# Fitting a minibinder to a cupin domain

How does a helix grip a surface made largely of loops? This site on a Cupin type-2 domain-containing protein from the Terrabacteria group mixes prolines, glycines and aromatic rings with charged side chains, so a binder has to cover nonpolar patches while accommodating the polar groups beside them.

Target sequence: MTVVHGDQLHDIETPGGNAGAGMATPSRGATEVSVIRQRQGPGGINPPHTHDREEVMVLLAGTVTLTVEEEPVALRPGDAAIVPPGTSHKVETTGSEPAQWLIVAPVGVRYFHAGGEEGFPPWSR

Starting minibinder, 64 residues: MKTYKEKYKDLKEAVKKKYPDISDEDIYDAIEAYWWGSGEDPTESKLSTEEEAEIVFEIYKKMQ

Predicted structure:
């Protein structure tokens, strides 16, 4: 059994006001299911991207608009979204409060930038 | 306009020229963190490669 304490994680902060941290990831011993924590400041945008596996987004704080294939949906804390494989989506933080969410996906999920090039976010390790 | 692959190559070279002790693995992770967290398409950035290299290095330092 491994416990990961969230207040001991080091967010990887970036210039756009976005931050990510691996919680339950392969480097911490996860073998089947991974969890990443992300934070995005007011007005922040997580731009369009895709994954090759199903992803669940669970909103914990703030409010966001999740746009899936040009269809916007508002999420509030406590909401979850199921994003199918290969589906383009983006996340825009709305309101004046930072948003925080979890990303739950199978270990081994692959990530693709908007132009189709594969990349490997370091917080997914 | 450069592709992601061309941008990566140029940015990696700029980072290594100025900061030669950073490993290739750490440069890759810092560049990817920059790209996933920037809020915009990095192939459309108006920053110079040298300006981007400074951002990448600051991210690398925070990852240490």
């Amino acid at each position: 059994m491994t416990v990961v304490h969230g207040d001991q994680l080091h967010d990887i902060e970036t210039p756009g006001g976005n931050a990510g941290a691996g919680m339950a990831t392969p480097s911490r011993g996860a073998t089947e299911v991974s969890v990443i924590r992300q934070r995005q400041g007011p007005g922040g945008i997580n731009p369009p991207h895709t994954h090759d596996r199903e992803e669940v987004m669970v909103l914990l704080a703030g409010t966001v608009t999740l746009t899936v294939e040009e269809e916007p949906v508002a999420l509030r804390p406590g909401d979850a979204a199921i994003v199918p494989p290969g589906t383009s989506h983006k996340v825009e933080t709305t309101g004046s409060e930072p948003a925080q969410w979890l990303i739950v996906a199978p270990v081994g999920v692959r990530y693709f930038h908007a132009g189709g090039e594969e990349g490997f976010p370091p917080w997914s390790r | 306009m450069k592709t992601y692959k061309e941008k990566y190559k140029d940015l990696k070279e700029a980072v290594k020229k100025k900061y030669p002790d950073i490993s290739d693995e750490d440069i890759y992770d810092a560049i990817e963190a920059y790209w996933w967290g920037s809020g915009e398409d990095p192939t459309e950035s108006k920053l110079s490669t040298e300006e981007e290299a400074e951002i990448v290095f600051e991210i690398y330092k925070k990852m240490q």

All structures and outcomes here are computed predictions, and real binding may differ. Each step makes one replacement in the best design so far and is compared with that design.

## A33R

Does A33R make the binder bind the target better? No, it is predicted to bind worse, so A33 stays.

In the binder's second helix, the methyl group of A33 rests against target P122. With arginine, the binder has no reliable placement. A long, charged side chain probably lacks room here.

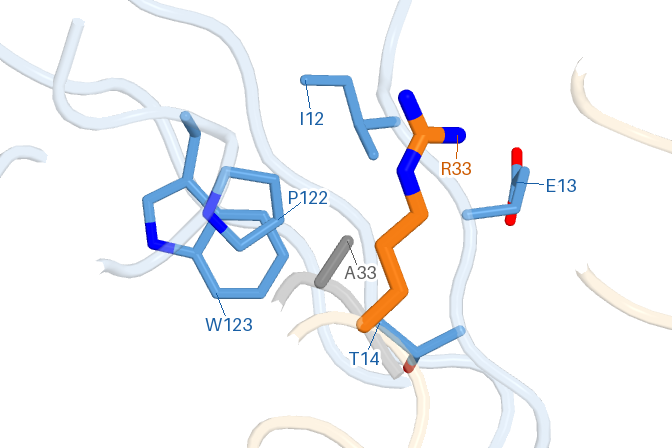
A33R near target T14, P122 and W123, with the old side chain gray, the new one orange and target residues blue. Only one of the repeated predictions is pictured each time, with dashes for its possible hydrogen bonds; the text counts only contacts that most of the models share.

## S38N

Would you keep the S38N variant or drop it? Either would do: predicted binding hardly shifts, and the design retains serine.

Binder S38, in the second helix, has no steady target partner. Asparagine only brushes target T14, P15 and G16, while binder I59 gains contact with target T14. The new amide seems to find little use.

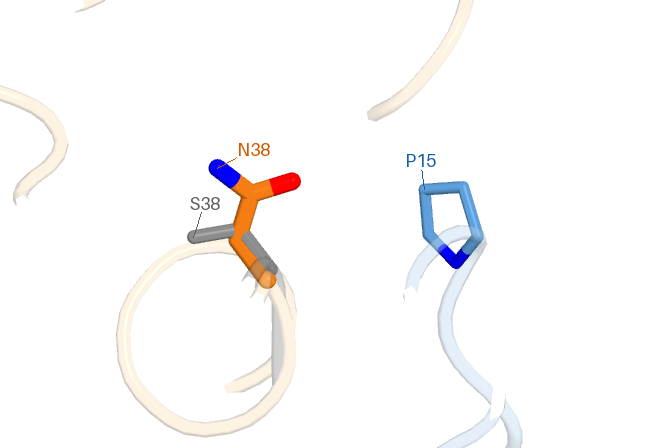
S38N beside target P15.

## Y4A

Does Y4A strengthen or weaken the modelled complex? It does neither appreciably, and Y4 stays.

From the binder's first helix, Y4 lies against target H113 and E117; alanine retains only E117. Binder Y28 also loses its hydrogen bond to the target F120 backbone. Gains may compensate: binder W36 makes a backbone hydrogen bond to target N46, and binder I59 meets target T14.

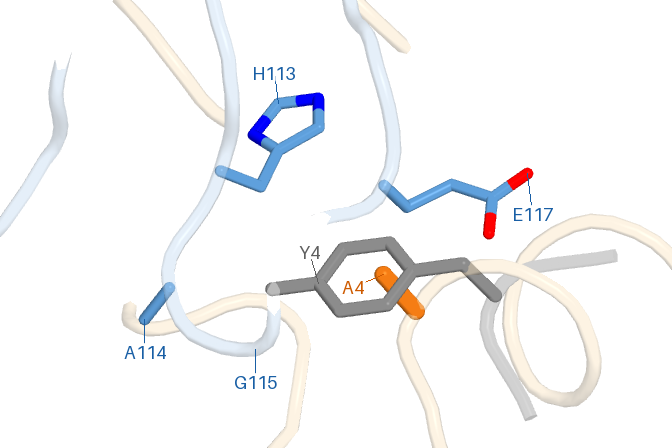
Y4A with target H113, A114 and E117.

## G39R

Is G39R expected to increase affinity for the target? No, little change is expected, so glycine remains.

G39, in a binder loop, grazes target N18, I45 and P47. Arginine leans on target G16 instead, apparently an even trade.

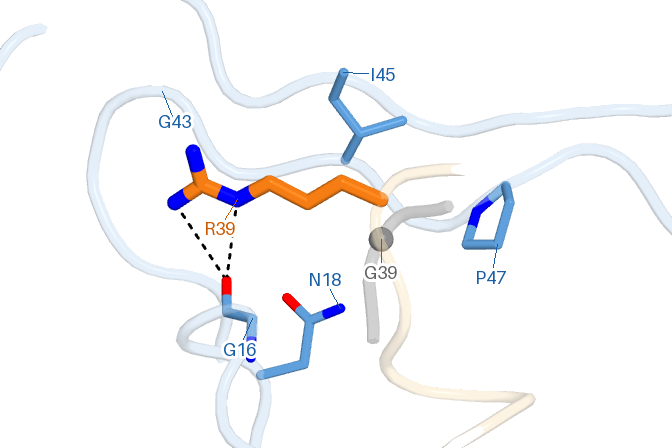
G39R among target G16, N18, I45 and P47.

## D29P

Does D29P cost us anything in predicted binding? Yes, binding drops, and proline is set aside.

Binder D29, in the second helix, sits against target P122 and forms a salt bridge with target R125. With proline, the docking becomes uncertain. Losing the charge pair is a plausible cause, and proline, which lacks a backbone NH, may also disturb the helix.

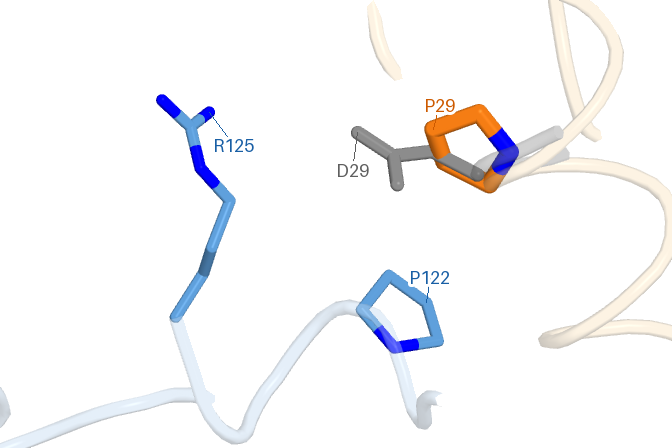
D29P beside target P122 and R125.

## D29R

Does D29R help the binder hold the target? No, predicted binding is worse, so D29 stays.

Arginine puts a positive charge where aspartate pairs with target R125, and no dependable arrangement emerges. Since arginine suits helices well, the missing salt bridge is the likelier explanation common to both replacements.

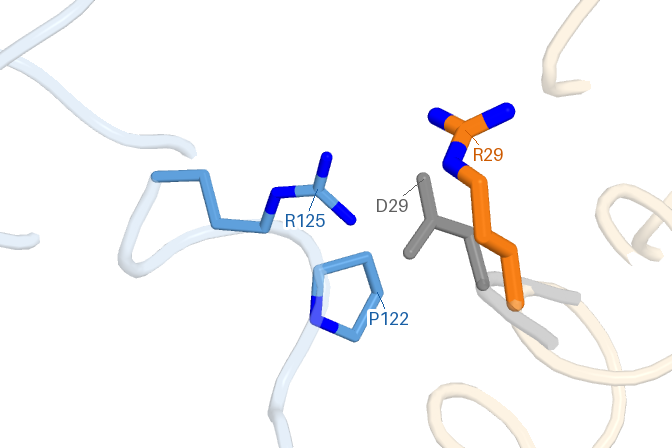
D29R beside target P122 and R125.

## E32S

Would you keep E32S or drop it? Drop it; predicted binding suffers.

From the binder's second helix, E32 hydrogen-bonds to target H113 and the F120 backbone while lying along target G119 and F120. The serine variant cannot be placed with confidence. Serine is polar too, but probably too short to span these partners.

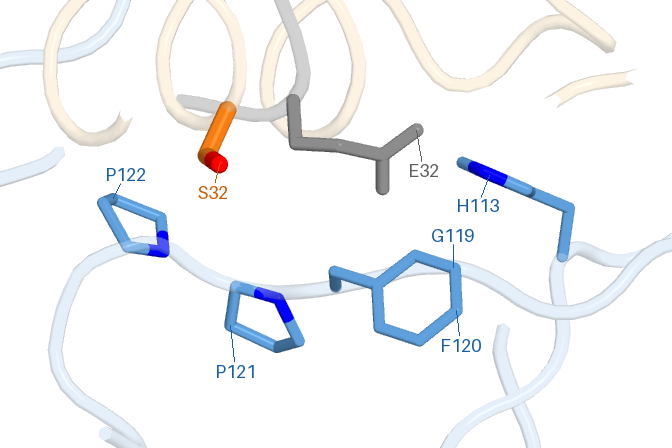
E32S with target H113, G119 and F120.

## E32K

Does E32K strengthen or weaken the complex? It weakens it greatly in the prediction and is not adopted.

Glutamate's contacts around target H113 give way to an unresolved binding mode. Lysine has length, but its positive tip cannot accept a hydrogen bond, which suggests that the end group matters as well as reach.

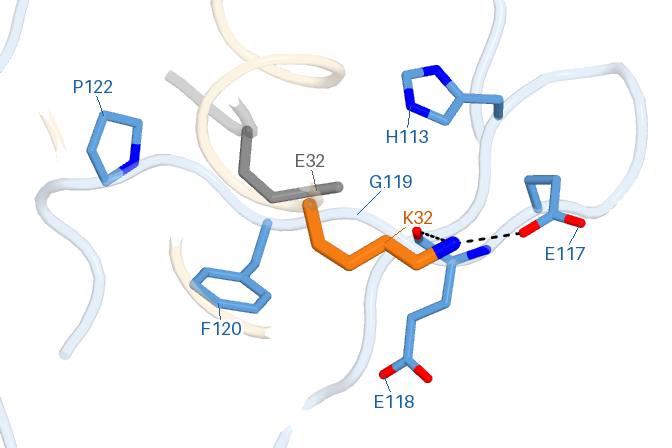
E32K near target H113, E117, E118 and F120.

## A33L

Is A33L expected to increase affinity? No, a decrease is expected, and alanine stays.

Leucine is nonpolar, which should suit the ring of target P122, yet the binder's position becomes doubtful. Together with A33R, this points to bulk as the problem.

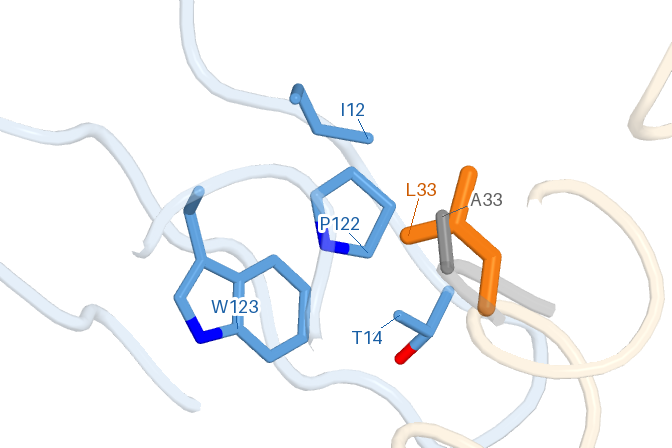
A33L among target I12, T14, P122 and W123.

## A33G

Does A33G cost us any binding? No, predicted binding holds about level, though without a gain it is not adopted.

Glycine only skims target T14, P122 and W123, and binder E32 loses its packing and hydrogen bond with target F120. Removing bulk here appears easier to tolerate than adding it.

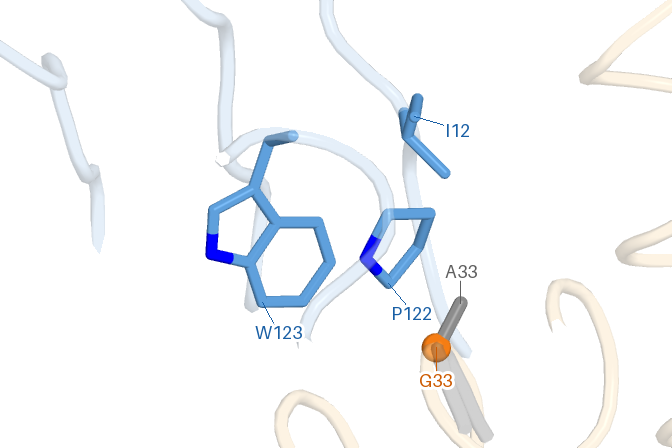
A33G near target I12, P122 and W123.

## A33K

Does A33K improve binding? No, the variant is predicted to bind far worse and is discarded.

Alanine's fit against target P122 is replaced by no convincing fit at all. Lysine probably crowds the spot while pushing a charge into largely nonpolar surroundings.

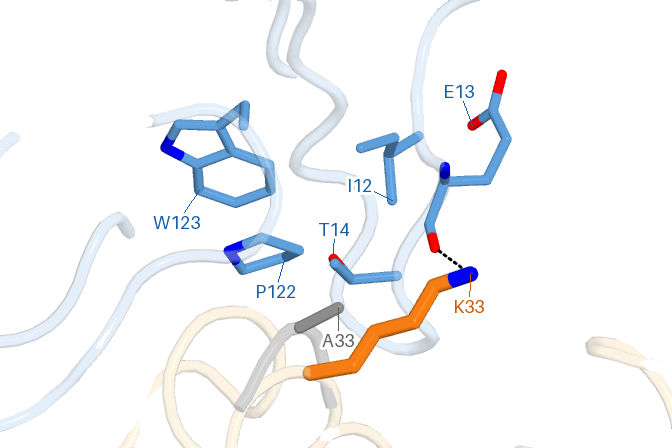
A33K among target I12, T14, P122 and W123.

## W36Q

Is W36Q one to keep or to drop? Drop it; computed binding declines.

Binder W36, in the second helix, nestles among target H49, Y111, F112, H113, G119, P121 and W123. Glutamine leaves the complex poorly defined. Its small polar amide presumably cannot stand in for a broad indole in this ring-lined pocket.

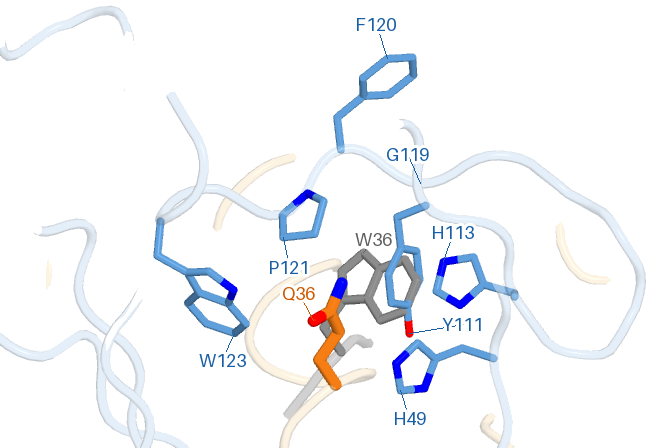
W36Q with target H49, Y111, H113, P121 and W123.

## E32Q

Does E32Q strengthen or weaken the modelled complex? It strengthens it, and Q32 joins the best design so far.

Glutamine keeps the hydrogen bond to target H113 and the packing along G119 and F120, though the bond to the F120 backbone disappears. It has glutamate's reach and can still accept a hydrogen bond. Being neutral, it may be easier to bury near the target's acidic E117 and E118.

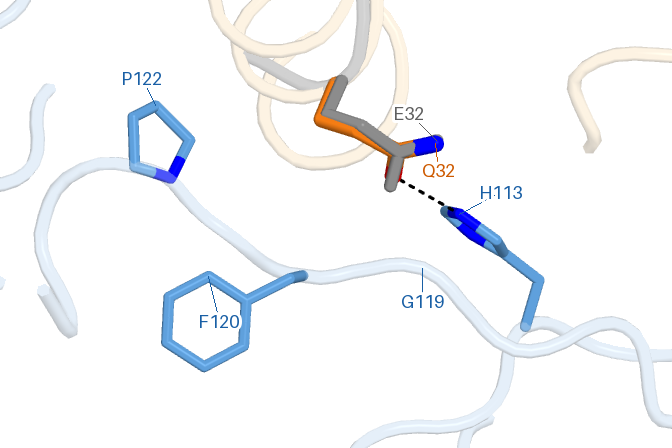
E32Q with target H113, G119 and F120.

## S38M

Is S38M expected to raise affinity? Yes, an increase is expected, and M38 is carried forward with Q32.

Binder S38 now lightly touches target N18. Methionine adds only a glancing contact with target T14, while binder Q32 loses its hydrogen bond to target H113. These contacts do not explain the gain.

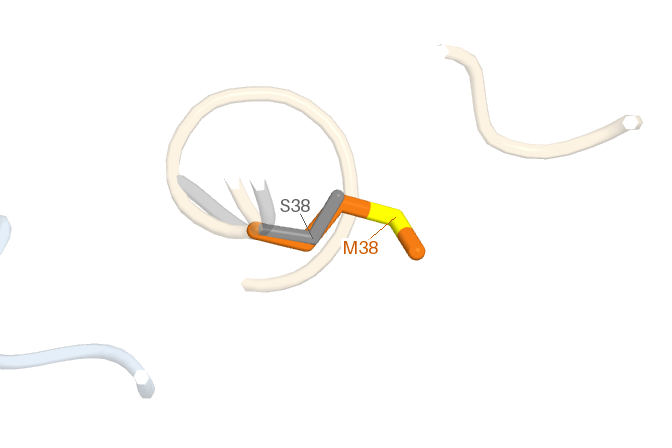
S38M, with no target residue near enough to be drawn.

## Y28M

Does Y28M cost us anything in predicted binding? Yes, a great deal, so tyrosine stays.

Binder Y28, in the second helix, lies against target F120 and hydrogen-bonds to its backbone. Methionine yields no trustworthy placement. It lacks both the ring and the hydroxyl, and losing them together may be the cause.

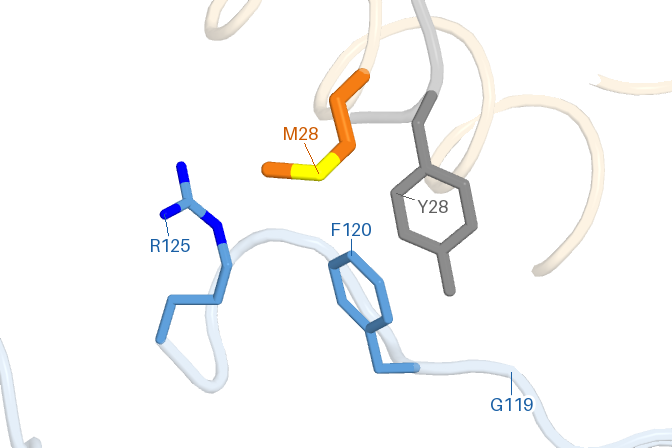
Y28M near target G119, F120 and R125.

## A33D

Does A33D make the binder bind better? No, modelled binding is worse, and alanine is retained.

Aspartate keeps contact with target P122 and adds a hydrogen bond to target W123. Binder I59 and K62 now meet target I12, but binder Y34 leaves target P15. The new bond probably cannot repay the cost of fitting a larger, charged group into a tight space.

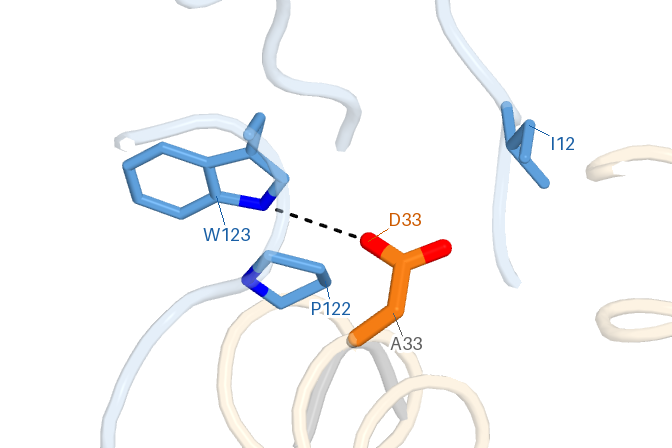
A33D with target I12, P122 and W123.

## D41V

Would you keep the D41V variant or drop it? Keep it; predicted binding improves greatly, and V41 joins Q32 and M38.

In the binder's loop, D41 scarcely reaches target P47 and A114, whereas valine settles against A114, a nonpolar match. Binder Y4 gains a hydrogen bond to the target A114 backbone, and binder Q32 and W36 gain hydrogen bonds to target H113, although binder Y28 stops packing against target F120. Valine may help this whole region seat more closely.

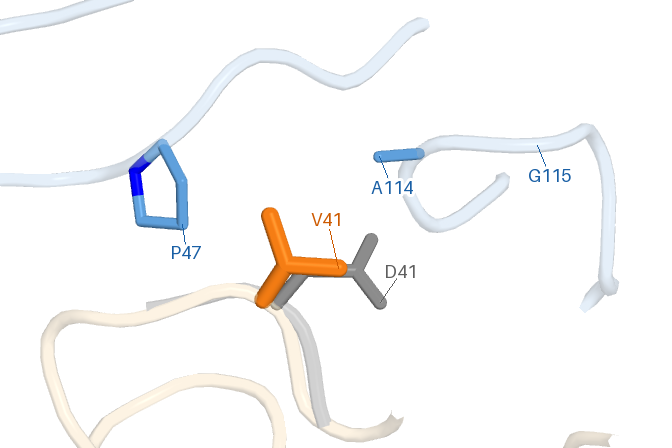
D41V beside target P47, A114 and G115.

## G39E

Does G39E strengthen or weaken the complex? It is predicted to weaken it, so G39 stays.

Glutamate exchanges glycine's faint contacts for packing against target G44 and I45 and a hydrogen bond to the I45 backbone. Those additions do not account for the decline. Arginine is tolerated here in the starting design, so the cost may lie in partly burying a negative charge.

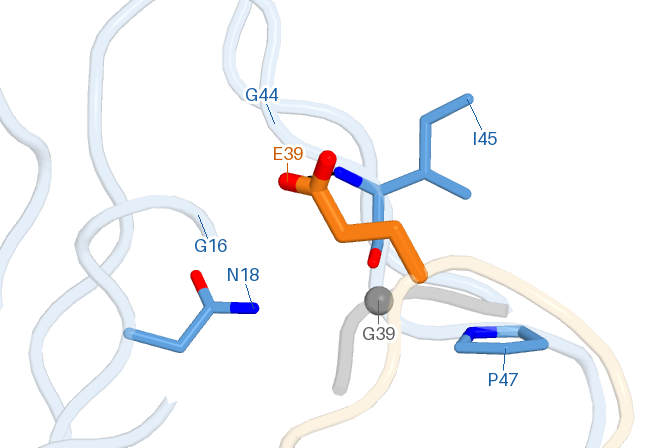
G39E near target N18, G44, I45 and P47.

## The resulting design

The best design overall carries E32Q, S38M and D41V. Its interface is confidently modelled, and it is predicted to bind far better than the starting design.

Final sequence: MKTYKEKYKDLKEAVKKKYPDISDEDIYDAIQAYWWGMGEVPTESKLSTEEEAEIVFEIYKKMQ

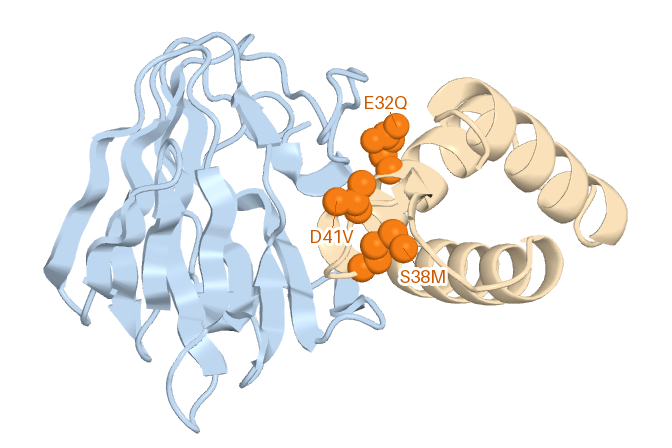
The whole final complex, with the target pale blue, the binder pale orange and the side chains changed from the start as orange spheres.

## What does this target want from a binder?

The predictions favor an interface carried by the binder's second helix: tryptophan at 36 in the ring-lined pocket, tyrosine at 28 by target F120, and aspartate at 29 opposite target R125. At binder position 32, neutral glutamine does best of those tried, while position 33 needs to stay as small as alanine or glycine.

They also favor nonpolar valine at 41 against target A114 and, for unclear reasons, methionine at 38. The ring of binder Y4 appears dispensable in the starting design.

The replacements to avoid are larger side chains at 33, serine or lysine at 32, proline or arginine at 29, glutamate at 39, and those that remove the aromatic rings at 28 or 36. An added hydrogen bond does not ensure better predicted binding, as both A33D and G39E show.